# Side-chain swaps in a nanobody designed for ribosome-binding factor A

The target is ribosome-binding factor A from a Clostridiales bacterium.

Target sequence: MSFRIDRLNSEMRKVIADVIDNKIKDPRVTQMVSVTNVEVAKDLKTAKVYLSIFGDEDKCKATFEAIRNAAGFIRKELSVAFSEIRSVPSLEFKLDTSMQYSSKIESILEDIKNGGGNNGN

Starting nanobody, numbered sequentially along the chain: QVQLVESGGGLVQAGGSLRLSCAASGSISDNNFMGWYRQAPGKQRELVAAINRNGRTIYADSVKGRFTISRDNAKNTVYLQMNSLKPGDTAVYYCNLIEFFPGDPKAYWGQGTQVTVSS

Structure prediction before any mutation:
Amino acid sequence: MSFRIDRLNSEMRKVIADVIDNKIKDPRVTQMVSVTNVEVAKDLKTAKVYLSIFGDEDKCKATFEAIRNAAGFIRKELSVAFSEIRSVPSLEFKLDTSMQYSSKIESILEDIKNGGGNNGN
Amino acid sequence: QVQLVESGGGLVQAGGSLRLSCAASGSISDNNFMGWYRQAPGKQRELVAAINRNGRTIYADSVKGRFTISRDNAKNTVYLQMNSLKPGDTAVYYCNLIEFFPGDPKAYWGQGTQVTVSS
């Protein structure tokens, strides 16, 4: 039972990522987005969708709001992709510390700049 | 752990082309970005281009229209086609892979390949 939910979480993550990358047409979706995790509730009625957004802070906020406003469209695309499921969960989008990810990635890049390029060899 | 092996650098005349390749090996999650960064002498390392598994790309303004990033997901390999090269493109080019785990992204870097564009 738990690994069926884990498989559903994993498959939904991939479909949601594809919809965000290729099907949302809102021009405010400018940044590159990773769906880091999907947590379908035990009752299968709701799902939390965690996003990491790479880019400038203001544009990341705009991208997140555009995706959140498109929740109904994304859910519709999920129902097409998972036609064997009677009812796909409704979606609640959350930031997976995207500003921290953006800052953490920039910090990793700063470490490389200061450390001279090649860490492992 | 993920290992990145770069190839394709070298010396080329202005206006010429080069194609960089980078193969990723090891245990790689499906949720990753791959990309290219570069660092010229005396300058900070900068993003050149990145691509996700769905084919969405981003480019630095300085290379837009001249460089094309692509990837082969089955081989975990990223490519950078560099056309219309300029002396200002001279740099060490680094392959990068970022794995996205909940709350904990992990970055991996190649050892770099020199690209030198002579005028």

Every structure and binding effect described here is a computer prediction, not a measurement.

## 1. F101→D

Swapping the nanobody's F101 for aspartate gives a poorer predicted binder than the starting design, which serves as the template. Neither side chain at this CDR3 position keeps up a contact with the target. The mutant docks a little differently, and its N52 picks up the target's M32. Direct contacts don't explain the loss, though the phenylalanine may help shape its own loop.

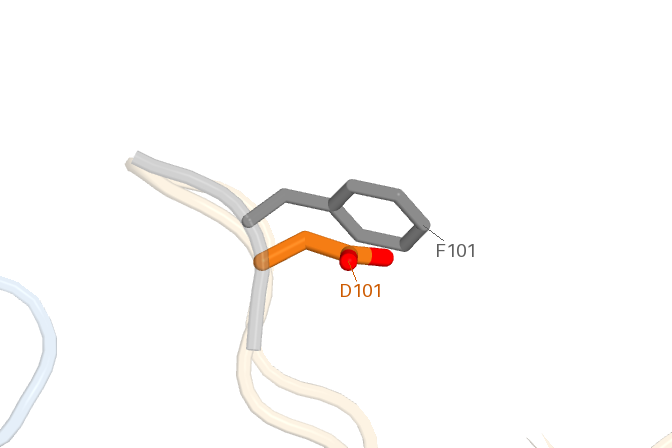
F101→D, with the old side chain in gray and the new one in orange; target residues, blue in the close-ups, are too distant to appear here. Here and below, any dashes link polar atoms that lie close in one sampled model; the text follows the consensus of the predictions, so the two can differ.

## 2. N31→W

In CDR1, N31→W is predicted to destabilize the complex severely. The template's asparagine rests against the target's R13 and hydrogen-bonds to S34 and the backbone of V35. With tryptophan, the nanobody has no reliable placement on the target. A large ring probably cannot fit where the small amide sits or reproduce its bonds.

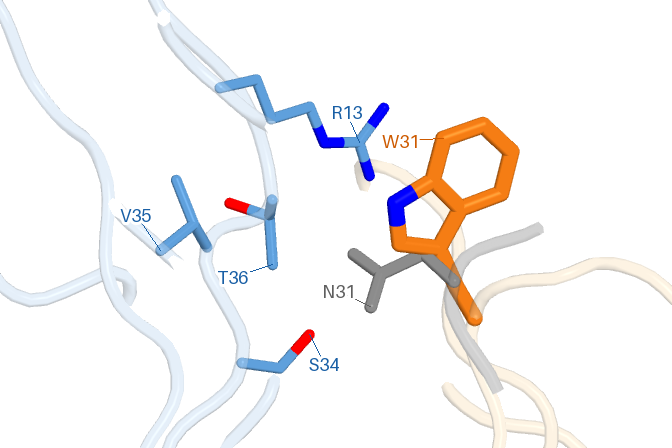
N31→W beside target residues R13, S34, V35 and T36.

## 3. N31→E

The N31→E mutant underperforms in silico. Glutamate forms a salt bridge with the target's R13 and keeps the hydrogen bond to S34, but the bond to the V35 backbone disappears and the nanobody repositions. Glutamate is longer than asparagine and cannot donate a hydrogen bond, so the new charge pair may come at the cost of a more valuable close fit to the strand.

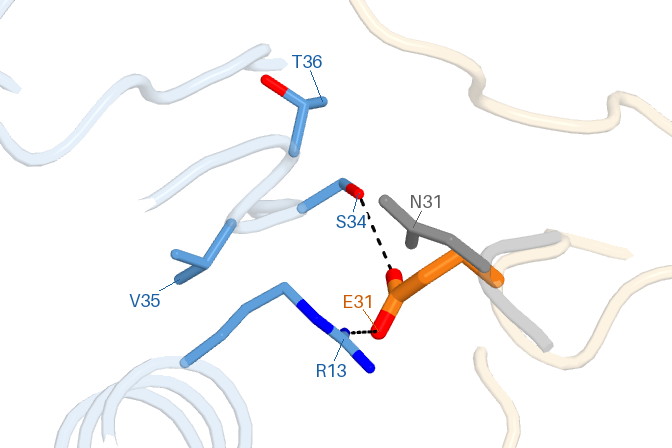
N31→E with the target's R13, S34, V35 and T36.

## 4. N31→Y

Tyrosine in place of N31 is expected to hurt badly. As with tryptophan, no dependable docked structure emerges, so there are no new contacts to read. All three replacements are larger than asparagine, which suggests that this spot by the target's R13, S34 and V35 suits a compact amide.

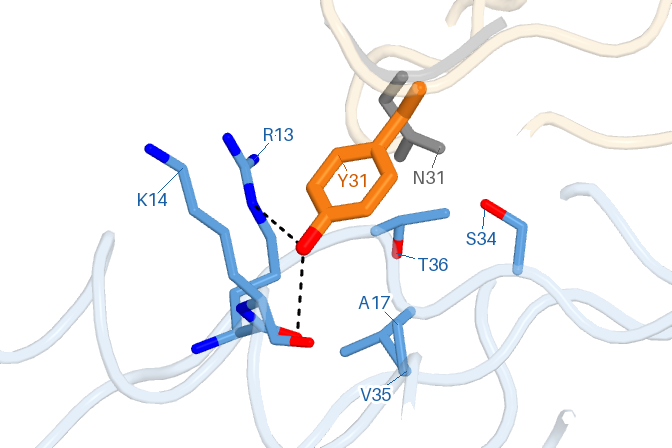
N31→Y among target residues R13, K14, A17, S34, V35 and T36.

## 5. I98→M

I98→M leaves predicted binding about where it was. Neither isoleucine nor the more flexible methionine holds a lasting contact with the target from this CDR3 position, although the nanobody's N52 gains one with the target's M32. The position seems to accept either hydrophobic residue, and the template keeps I98.

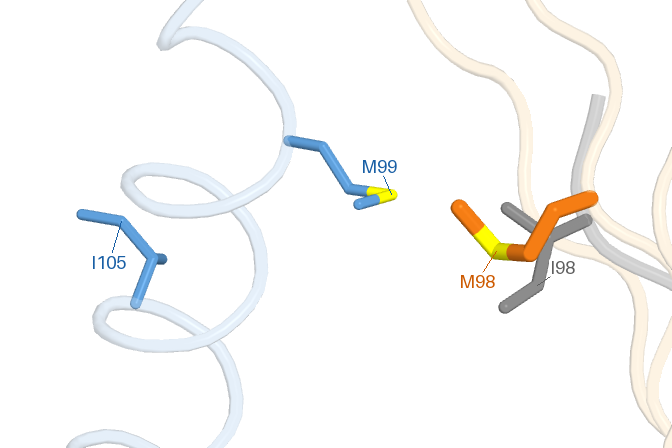
I98→M near the target's M99 and I105.

## 6. N52→Y

The CDR2 swap N52→Y makes a far poorer predicted binder. In the template, N52 hydrogen-bonds to D21 on a target helix, while the mutant cannot be placed on the target with any certainty. Tyrosine can donate a hydrogen bond too, but its hydroxyl sits at the end of a long, rigid ring, probably in the wrong place to stand in for the amide.

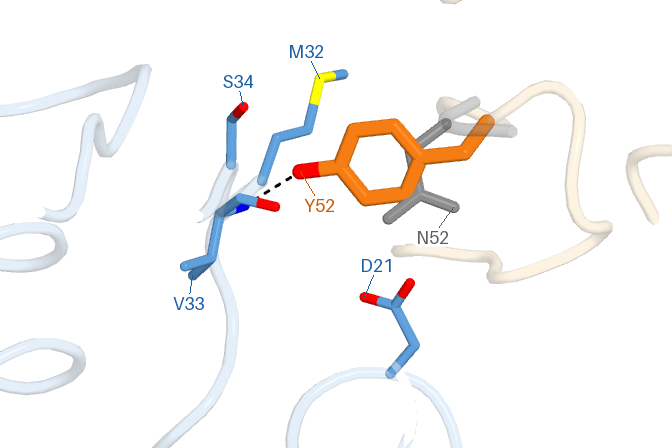
N52→Y alongside target residues D21, M32, V33 and S34.

## 7. N52→L

With N52→L, the nanobody underperforms heavily in silico, and its binding mode is again unresolved. Leucine is close to asparagine in size and shape, so bulk alone is an unlikely explanation. It has nothing to offer the carboxylate of the target's D21, and the missing hydrogen bond is the more plausible cause.

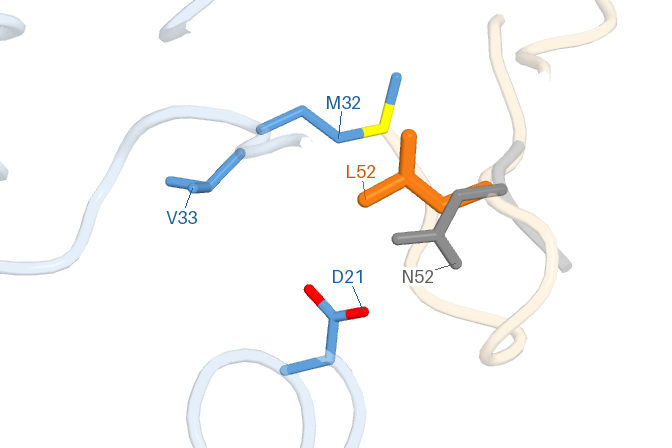
N52→L, laid onto the template's pose, with the target's D21, M32 and V33.

## 8. N52→I

N52→I is predicted to destabilize the complex sharply. Isoleucine is nonpolar and branches close to the backbone, and it too yields no trustworthy arrangement of the two proteins. Taken together, the swaps here suggest that the target's D21 needs a short hydrogen-bond donor opposite it. N52 stays.

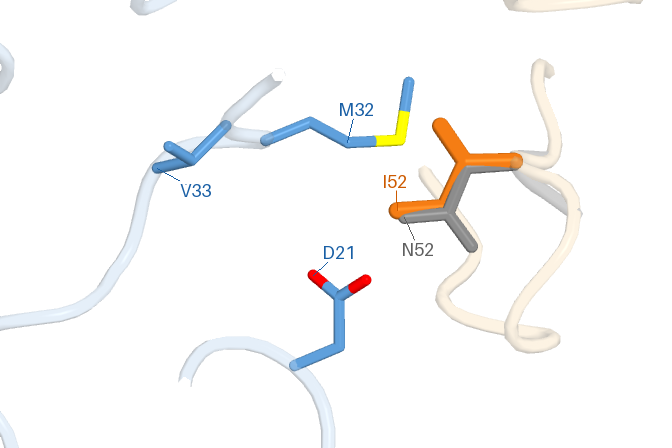
N52→I, superimposed on the template's pose, next to target residues D21, M32 and V33.

## 9. I58→L

The I58→L mutant, another CDR2 change, outperforms the template in silico. Both side chains lie against the target's M32 and F54, a hydrophobic patch on its strands. Leucine has the same atoms as isoleucine but branches farther from the backbone, which may let it nestle better into that patch. In the framework, the nanobody's R45 also gains contact with the target's L109. This mutant becomes the template.

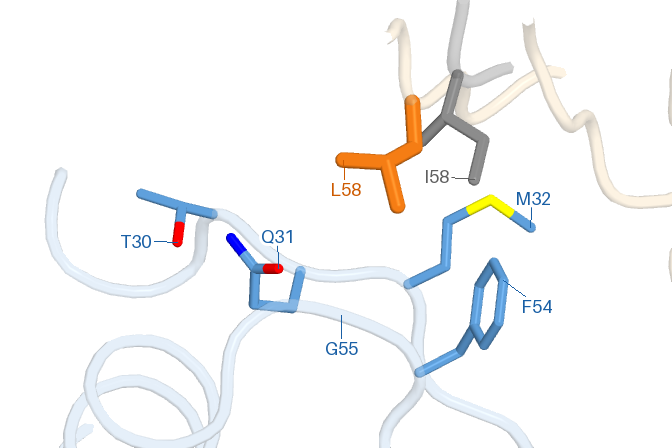
I58→L with target residues T30, Q31, M32, F54 and G55.

## 10. L58→V

Shortening the new leucine with L58→V is expected to hurt. Valine only grazes the target's M32 and no longer reaches F54. Its neighbors lose their grip too: the nanobody's L47 leaves the target's F54, A50 leaves M32, and R56 loses a hydrogen bond to the D21 backbone. The nanobody's F100 does pick up the target's F54, evidently without compensating. Reach seems to matter at this position, so L58 is kept.

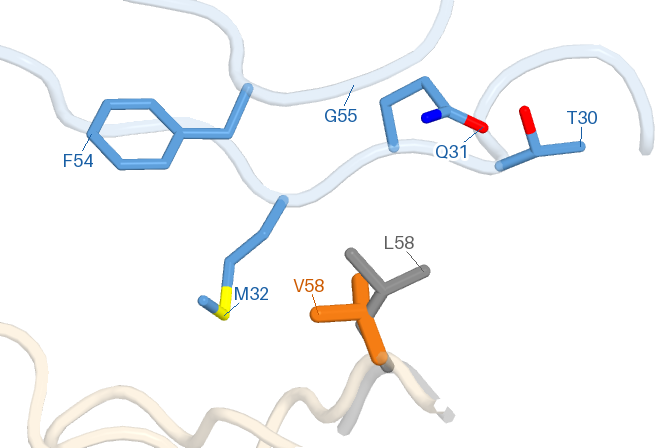
L58→V facing the target's T30, Q31, M32, F54 and G55.

## 11. F101→M

F101→M produces a poorer predicted binder. Methionine, like the phenylalanine it replaces, has no persistent contact with the target, but elsewhere the nanobody's L47 loses touch with the target's F54. Since a charged and a hydrophobic replacement both fall short, the ring itself may support the nanobody's binding shape.

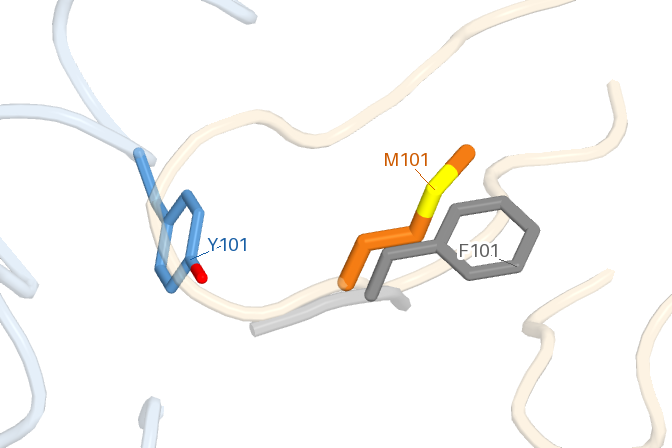
Nanobody swap F101→M near the target's Y101.

## 12. I51→F

Phenylalanine in place of CDR2's I51 is predicted to destabilize the complex greatly. Old and new side chains alike only brush the target's M32. The differences lie farther off, where the nanobody's Y37 gains contact with the target's F54 and its D30 loses a salt bridge to the target's K14. This position usually points into a nanobody's core, so a large ring may disturb the loops around it.

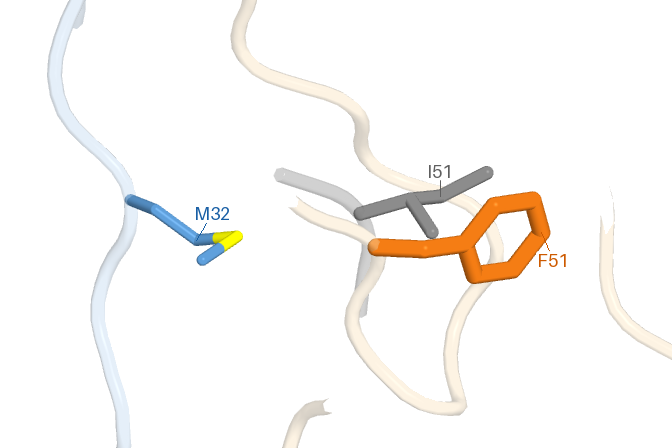
I51→F with the target's M32.

## 13. F100→I

The CDR3 swap F100→I gives a better predicted binder. Phenylalanine lies across the target's S34, T36 and S52, and isoleucine keeps S34 and T36 while giving up S52. The nanobody's N31 also loses its hydrogen bond to the target's S34, and its F33 comes away from V33 and S34.

These losses don't explain the improvement. One possibility is that a compact, branched side chain sits more comfortably than a ring on these small, polar strand residues. The template now carries both L58 and I100.

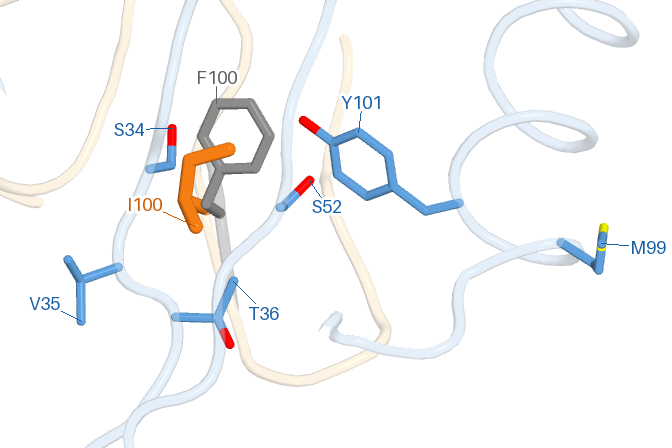
F100→I among target residues S34, V35, T36, S52, M99 and Y101.

## 14. Y108→F

Y108→F makes no real difference in silico. The swap removes a hydroxyl from the end of CDR3, where neither ring engages the target consistently. That hydroxyl appears to matter little to the interface, and the template retains Y108.

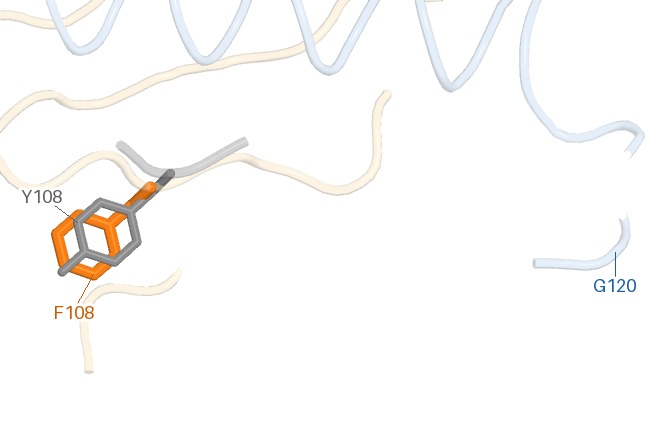
Y108→F near the target's G120.

## 15. N54→L

Replacing the nanobody's N54 with leucine is expected to hurt. This CDR2 asparagine both touches the target's D21 and hydrogen-bonds to it. Leucine still touches D21 and adds contact with A17 on the same helix, but cannot make the bond. The extra nonpolar contact apparently does not make up for depriving a carboxylate of a polar partner.

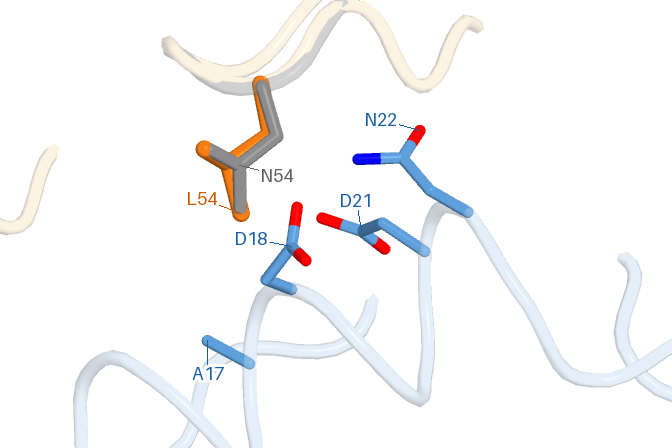
N54→L beside the target's A17, D18, D21 and N22.

## 16. R56→V

The R56→V mutant performs about as well as the template in silico. From CDR2, arginine leans on the target's D21 and V29 and hydrogen-bonds to the V29 backbone. Valine keeps only the D21 contact, but the nanobody settles differently and its A50 meets the target's M32. The changes may offset each other, or the arginine may contribute less than its contacts suggest. R56 remains in the template.

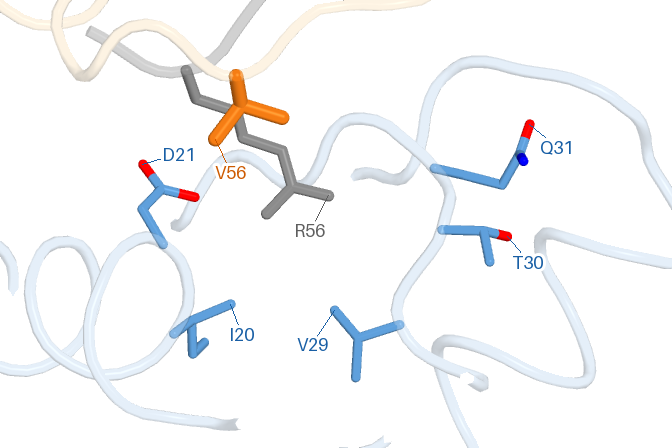
R56→V with target residues I20, D21, V29, T30 and Q31.

## 17. G103→Y

G103→Y is predicted to neither stabilize nor destabilize the complex appreciably. This CDR3 glycine hydrogen-bonds through its backbone to the target's D96. Tyrosine preserves the bond and lays its side chain against D96 as well. There seems to be room for a ring here but little reward for it, and G103 stays.

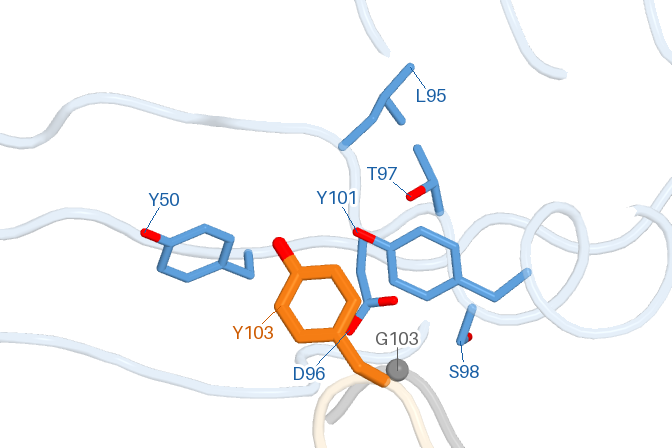
G103→Y among the target's Y50, L95, D96, T97, S98 and Y101.

## 18. I51→V

Trimming the nanobody's I51 to valine has little predicted effect. The docking geometry changes somewhat, but contact with the target's M32 remains marginal. Set beside the phenylalanine result, this fits a structural position that tolerates a slightly smaller branched side chain but not a much larger one. The template keeps I51.

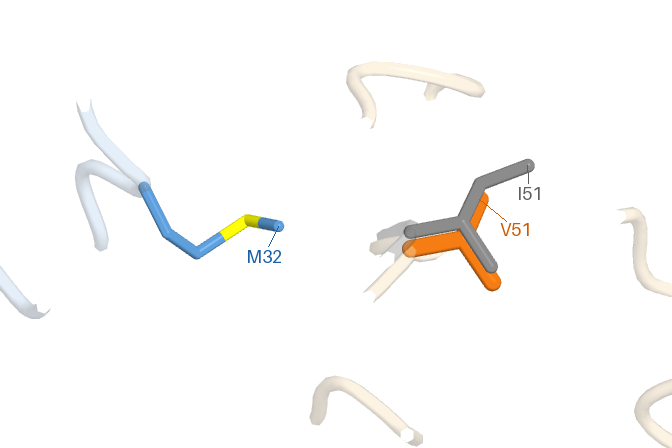
I51→V next to the target's M32.

## 19. N52→L

Made in the template carrying L58 and I100, N52→L once more gives a far poorer predicted binder. The asparagine here touches the target's M32 as well as hydrogen-bonding to D21, and with leucine no credible docked model is found. The improvements elsewhere do not appear to make that polar interaction dispensable.

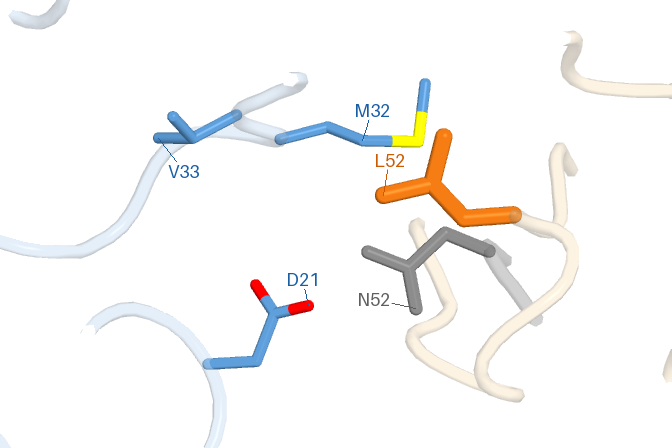
N52→L with target residues D21, M32 and V33.

## The resulting design and what the target prefers

The best design carries I58→L and F100→I. It is a far better predicted binder than the starting nanobody, and its interface is modelled with confidence.

Final sequence: QVQLVESGGGLVQAGGSLRLSCAASGSISDNNFMGWYRQAPGKQRELVAAINRNGRTLYADSVKGRFTISRDNAKNTVYLQMNSLKPGDTAVYYCNLIEIFPGDPKAYWGQGTQVTVSS

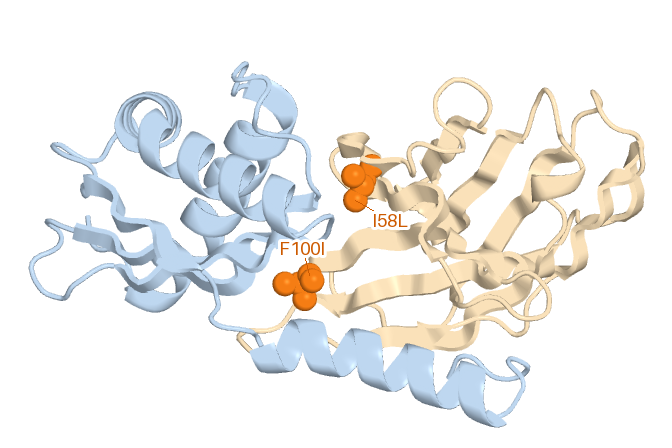
The final complex, with the target in pale blue, the nanobody in pale orange and the side chains that differ from the start as orange spheres.

The predictions favor short polar side chains at the nanobody's hydrogen-bonding positions. N52 and N54 both bond to the target's D21, with N52 the more sensitive, while N31 rests against the target's R13 and bonds to the V35 backbone. Asparagine beats every alternative tried at these sites, even one that adds a salt bridge.

On the target's strands, the models favor well-fitted hydrophobic residues. The patch formed by the target's M32 and F54 is covered by the nanobody's F33, L47 and L58, and at position 58 leucine does better than isoleucine or valine. Over the target's S34 and T36, isoleucine at nanobody position 100 is preferred to phenylalanine despite touching less.

Other modelled contacts surround this center. The nanobody's D30 forms salt bridges with the target's R13 and K14, its I98 and P105 meet the target's Y101, and its R45 and W109 meet the target's L109. Of these nanobody positions, only 98 was varied, so their importance is uncertain. Positions 56, 98, 103 and 108 each accept the one swap tried, with no predicted gain.

The predictions argue against aromatic rings at nanobody positions 31, 51 and 52, against nonpolar replacements for the asparagines facing the target's D21, and against shortening L58. They also favor keeping the nanobody's F101, which appears to matter even without a steady hold on the target.